# Editing a minibinder against the anti-CBASS protein Acb1

The binder covered a patch of Acb1, an anti-CBASS protein from Alphaproteobacteria, formed by a helix and a neighboring loop-rich stretch. The helix presented small and branched nonpolar side chains among arginines, while the stretch beside it offered hydroxyls, carboxylates and exposed backbone. The 71-residue minibinder met this surface with its first two helices.

Target sequence: MLTVVRPLANADVVADWARSAGFDDIVPSNWHVTIAKTFEVVDVASLTPDASVLVVPASPGRFIARMGGIIALMFRSVPIATRHRVFRIAGADWEHRDFRPHVTLAVDDRRQLDGVAPFAGDLVFGGEIWSP

Starting binder: QRRIDLTPAVLDRLYRLIAPSGDEEADDIFIRILEKFEDGDNASAAELLERIAERTGDEEARRLVERILNQ

All structures and changes in binding described here were computed, not measured. Each variant was built on, and compared with, the best design up to that point, called the working design.

## 1. Y15D

The binder's Tyr15 lay against the target's Thr82 and Arg83 and hydrogen-bonded to the backbone of Pro79. Aspartate was predicted to be strongly deleterious, and no reliable binding pose emerged. So short a side chain probably could neither cover the same surface nor reach that backbone.

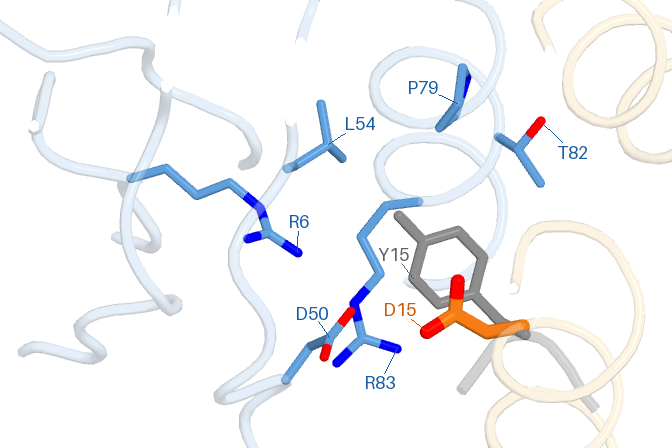
Y15D overlaid on the earlier pose near Pro79, Thr82 and Arg83, with the old side chain gray, the new one orange and target residues blue. Here and below, any dashes link polar atoms that lie close in one sampled model; the text counts only contacts that most of the models share.

## 2. D28E

Asp28, on the binder's second helix, only grazed the target's Val78. The glutamate variant came out ahead in the prediction and became the working design. Glu28 rested against Val78, suggesting that one extra methylene supplied useful reach without altering the charge.

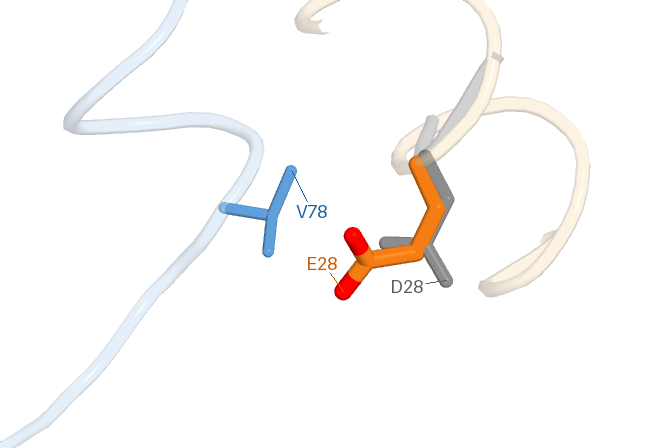
D28E and the target's Val78.

## 3. D5N + P8V + R16E + I31L

Binder Asp5 had no lasting target contact. Pro8 touched the target's Ala90, Arg16 met Thr48 and Asp50, and Ile31 sat among Val78, Ala81, Thr82 and Arg85. The variant was a much poorer predicted binder, with an uncertain pose. Placing glutamate near Asp50 may have caused repulsion, though no edit was isolated.

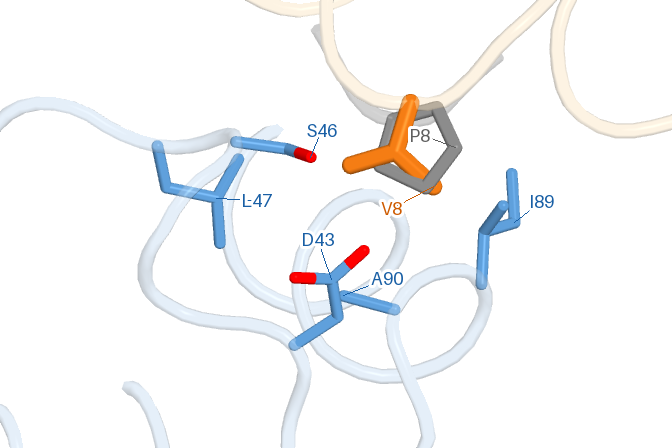
P8V near the target's Asp43, Ile89 and Ala90.

## 4. P8V + D12N + P20A + I31L

Besides Pro8 and Ile31, this variant changed Pro20, which touched the target's Ser52, and Asp12, which contacted Leu47, hydrogen-bonded to the Thr48 backbone and formed a salt bridge with Arg83. It fell far behind in the prediction and could not be placed reliably. Replacing two prolines may have altered the first helix, but the cause remained unresolved.

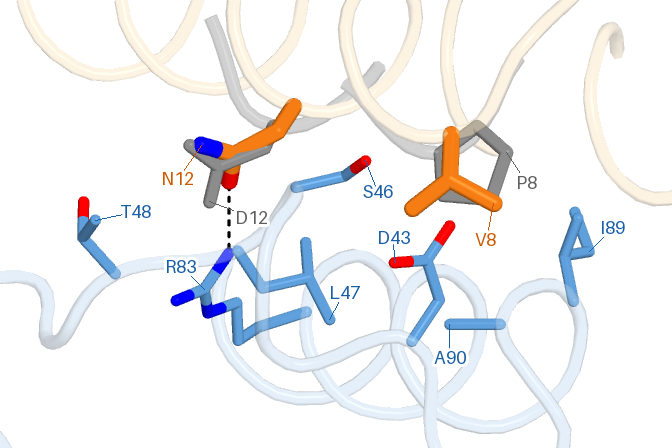
P8V and D12N near the target's Leu47, Thr48, Arg83 and Ala90.

## 5. L11D + D12S + D27M + E28L

Binder Leu11 leaned on the target's Val86 and Ile89, next to Asp12 and its bonds to Thr48 and Arg83. Asp27 touched Val78 and Pro79, and Glu28 touched Val78. The set was predicted to be highly deleterious, leaving no dependable pose. Aspartate at 11 was a plausible culprit, since nonpolar neighbors cannot replace the water a carboxylate gives up.

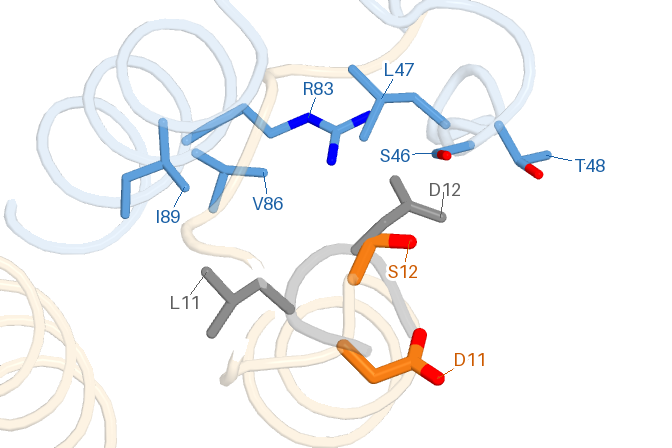
D12S and L11D overlaid on the earlier pose near the target's Thr48, Arg83, Val86 and Ile89.

## 6. P8K + L34A

The binder's Pro8 rested on the target's Ala90, and Leu34 lay along Arg85. Predicted binding dropped sharply, and the complex became uncertain. Alanine may have left a gap beside the arginine's hydrocarbon stem, while lysine brought a flexible, charged chain to a small nonpolar contact.

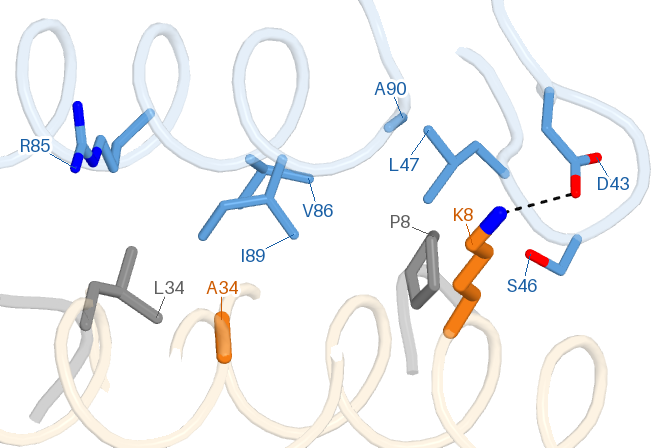
P8K and L34A near the target's Arg85, Ile89 and Ala90.

## 7. R16I + F30W + I31A + L34N

Binder Arg16 reached the target's Thr48 and Asp50, while Phe30, Ile31 and Leu34 together covered Val78, Ala81, Thr82 and Arg85. This variant came out far behind in the prediction, without a trustworthy pose. Enlarging one nonpolar residue, shrinking another and making a third polar probably spoiled the second helix's fit.

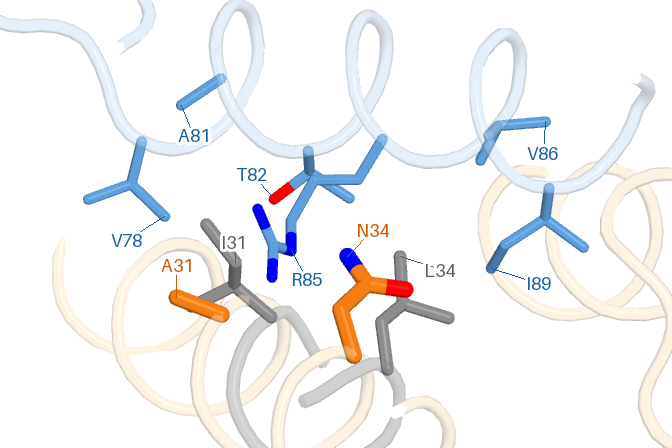
I31A and L34N overlaid on the earlier pose near the target's Val78, Ala81, Thr82 and Arg85.

## 8. R16H + L34E

The binder's Arg16 contacted the target's Thr48 and Asp50, and Leu34 contacted Arg85. The pair was predicted to be strongly deleterious.

His16 hydrogen-bonded to the Thr48 backbone and touched Asp50, while Glu34 met Arg85 and Ile89. Binder Tyr15 left Pro79 to bond with Asp50, and Leu11 lost Val86. These contacts did not clearly explain the drop, although losing a positive charge near Asp50 and putting a carboxylate against Ile89 could both be costly.

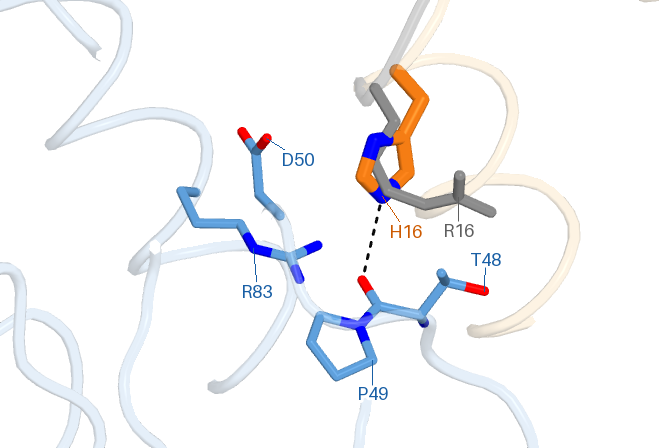
R16H near the target's Thr48, Pro49, Asp50 and Arg83.

## 9. A9M + F30Y

Binder Ala9 touched the target's Ser46, and Phe30 touched Thr82. The result was a far poorer predicted binder with no well-defined pose. Methionine may have crowded the serine, or tyrosine's hydroxyl may have been buried without a partner.

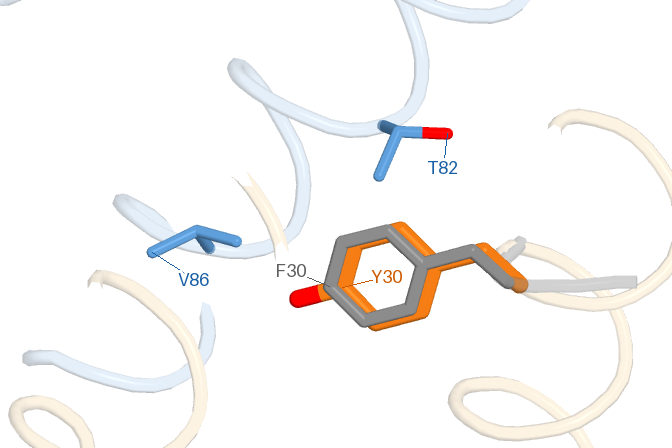
F30Y near the target's Thr82 and Val86.

## 10. L11Q + E38D

The binder's Leu11 met the target's Val86 and Ile89, while Glu38 touched Ile89 and formed a salt bridge with Arg85. The variant trailed by a wide margin in the prediction, and its placement was unreliable. Glutamine likely suited the nonpolar patch poorly, and aspartate may have been too short to keep the bridge.

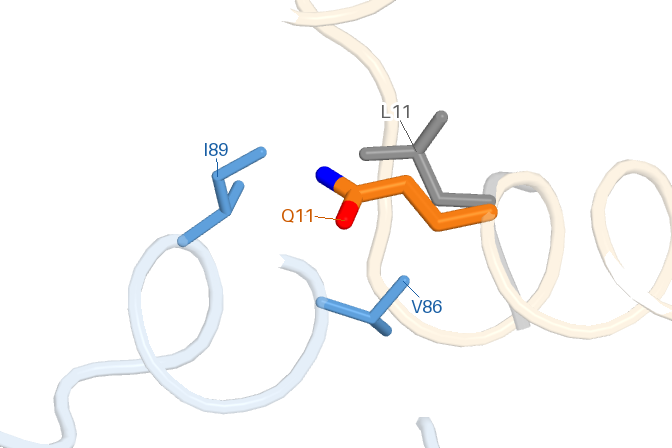
L11Q overlaid on the earlier pose near the target's Val86 and Ile89.

## 11. D12Q + F37Y

Binder Asp12 contacted the target's Leu47, the Thr48 backbone and, through its salt bridge, Arg83. Phe37 had no persistent target contact. The pair was predicted to be beneficial, and both edits joined D28E in the working design.

Gln12 gave up the salt bridge but spread across Ser46, Leu47 and Thr48, keeping the backbone hydrogen bond and adding one to the threonine itself. Tyr37 reached Ile89. Elsewhere, binder Pro8 gained Asp43 and Tyr15 traded its bond to Pro79 for one to Asp50, while Ala9 lost Ser46 and Leu11 lost Val86. The longer amide, able to donate and accept hydrogen bonds, may have suited the loop, but the tyrosine could equally have contributed.

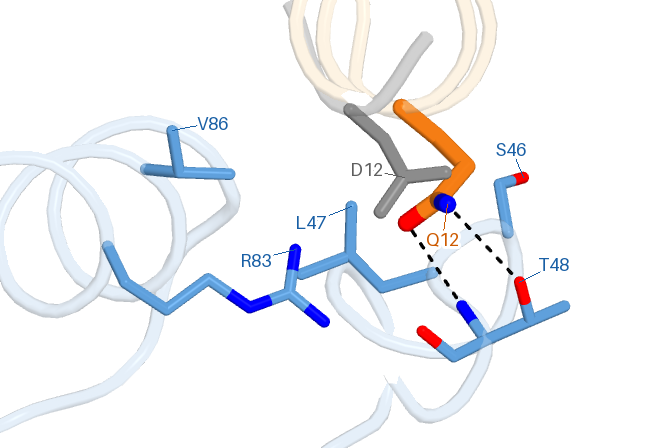
D12Q near the target's Ser46, Leu47, Thr48 and Arg83.

## 12. L6F + L11M + I31A + Y37N

Binder Leu6 brushed the target's Ile89, Leu11 and Tyr37 rested on it, and Ile31 filled the space by Val78, Ala81, Thr82 and Arg85. The combination was a much weaker predicted binder and lacked a credible pose. Alanine and asparagine probably removed nonpolar cover at both ends of the target helix.

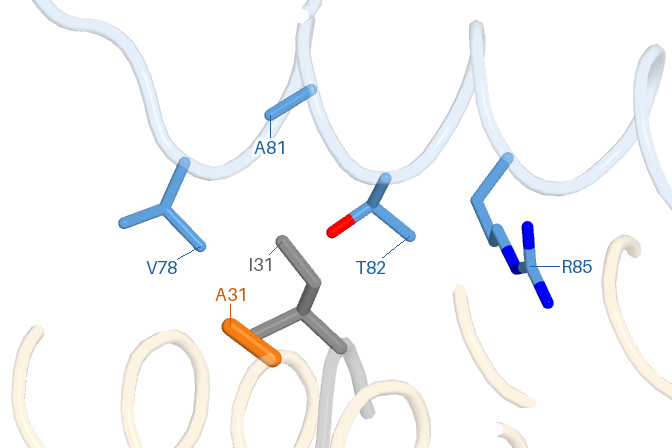
I31A near the target's Val78, Ala81, Thr82 and Arg85.

## 13. R62K

Arg62, on the binder's fourth helix, made no sustained contact with the target. Lysine was predicted to be neutral, so the working design stayed unchanged. Lys62 also remained clear of the interface, and conserving the charge presumably disturbed little.

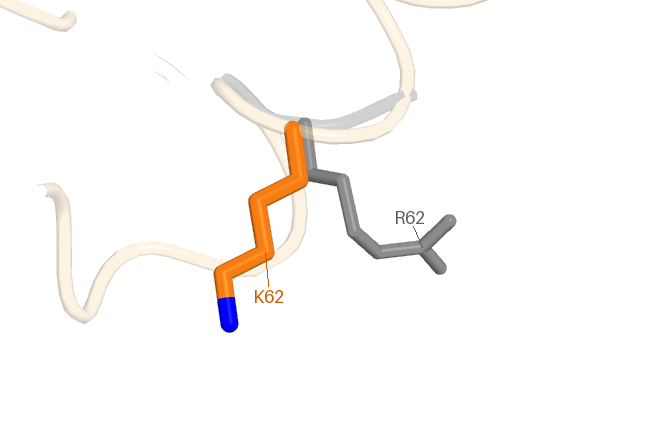
R62K, with no target residue close enough to be drawn.

## 14. I31V + L34F + Y37T + E38V

Along the binder's second helix, Ile31 covered the target's Val78, Ala81, Thr82 and Arg85, Leu34 and Glu38 met Arg85 and Ile89, and Tyr37 touched Ile89. The edits were predicted to be severely deleterious, with no convincing pose. Valine could not keep the salt bridge to Arg85, and valine and threonine, branched close to the backbone, may also have weakened the helix.

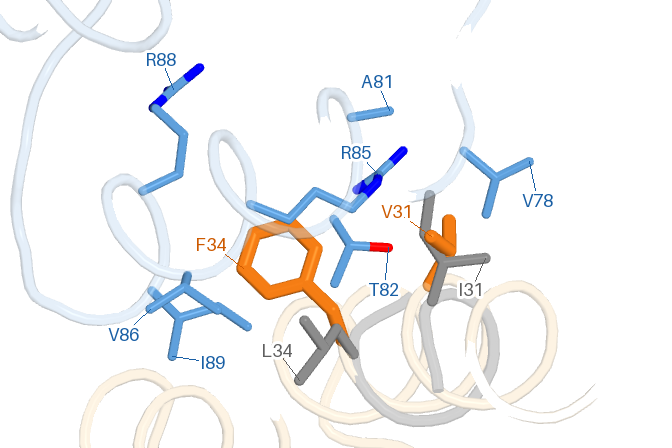
I31V and L34F overlaid on the earlier pose near the target's Val78, Thr82, Arg85 and Ile89.

## 15. P8G + L11F + F30P + L34E

Binder Pro8 touched the target's Asp43 and Ala90, Leu11 touched Ile89, Phe30 touched Thr82, and Leu34 spanned Arg85 and Ile89. The variant finished far behind in the prediction, its position undetermined. Proline within a helix removes a backbone hydrogen bond and was a likely source of trouble, though three other edits accompanied it.

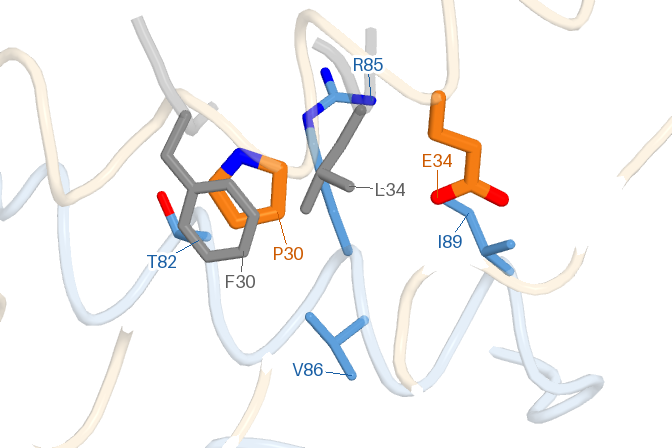
L34E and F30P overlaid on the earlier pose near the target's Thr82, Arg85 and Ile89.

## 16. P8H + Q12T + P20S + I31N

The binder's Pro8 met the target's Asp43 and Ala90, Gln12 hydrogen-bonded to Thr48, Pro20 touched Pro79, and Ile31 occupied its site by Val78 and Ala81. Predicted binding was far poorer, and no pose was well supported. Threonine may have lacked glutamine's reach, while asparagine put a polar group into largely nonpolar surroundings.

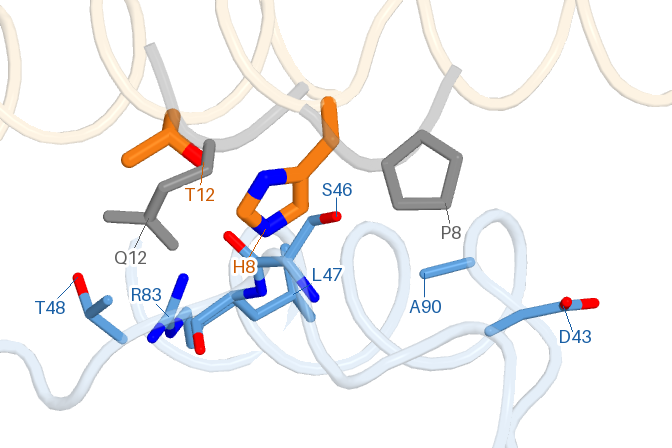
P8H and Q12T near the target's Asp43, Leu47, Thr48 and Ala90.

## 17. L11V + A19M + I31L + E35L

Binder Leu11 touched the target's Ile89, Ala19 had no regular contact, Ile31 met Val78, Ala81, Thr82 and Arg85, and Glu35 formed a salt bridge with Arg85. This variant was a better predicted binder, and all four edits were kept.

Val11 touched both Val86 and Ile89, and Met19 reached Pro79 and Thr82. Leu31 retained its neighbors except Arg85, against which Leu35 now lay without a salt bridge. Binder Tyr15 gained Val86 and Glu28 regained Val78, while Gln12 lost its bond to the Thr48 backbone, Pro20 lost Pro79 and Glu38 lost Ile89. Broader nonpolar coverage probably outweighed these losses, though no single edit could be credited. I31L had also appeared in variants 3 and 4, so leucine was evidently tolerable in the right context.

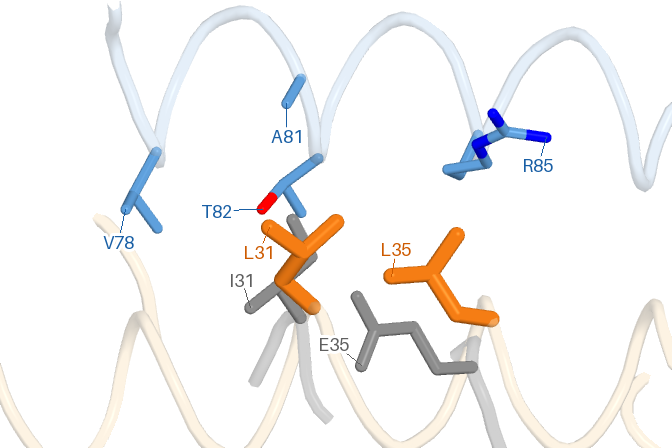
I31L and E35L near the target's Val78, Ala81, Thr82 and Arg85.

## The final design

Variant 17 was the best overall, carrying L11V + D12Q + A19M + D28E + I31L + E35L + F37Y. It was a far better predicted binder than the starting design, and its interface was modelled with confidence.

Final binder: QRRIDLTPAVVQRLYRLIMPSGDEEADEIFLRILLKYEDGDNASAAELLERIAERTGDEEARRLVERILNQ

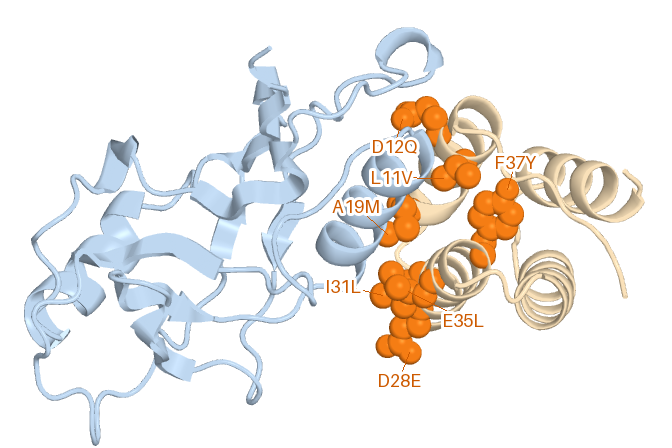
The final complex, with the target pale blue, the binder pale orange and side chains that differ from the start shown as orange spheres.

## What the predictions favor against Acb1

The predictions favored nonpolar cover along the target helix. Binder Met19, Phe30 and Leu31 together covered Val78, Pro79, Ala81 and Thr82, while Val11, Leu34 and Tyr37 gathered around Val86 and Ile89, and Pro8 met Ala90. The target's Arg85 took leucines at 34 and 35 alongside a salt bridge from Glu38. At position 28, glutamate was preferred to aspartate beside Val78.

Toward the target's loop, the favored side chains were long and able to hydrogen-bond. In the final model, binder Gln12 lay on Leu47 and Thr48 and bonded to Arg83. Tyr15 covered Arg83 and Val86 while bonding to Asp50, which also formed a salt bridge with Arg16.

The clearest edit to avoid was aspartate in place of Tyr15. The predictions also disfavored variants with polar residues at 11, 31 or 34, alanine at 31 or 34, or replacements for Pro8, Arg16, Phe30 or Glu38. Those edits always came in combinations, so each is a caution rather than a firm rule.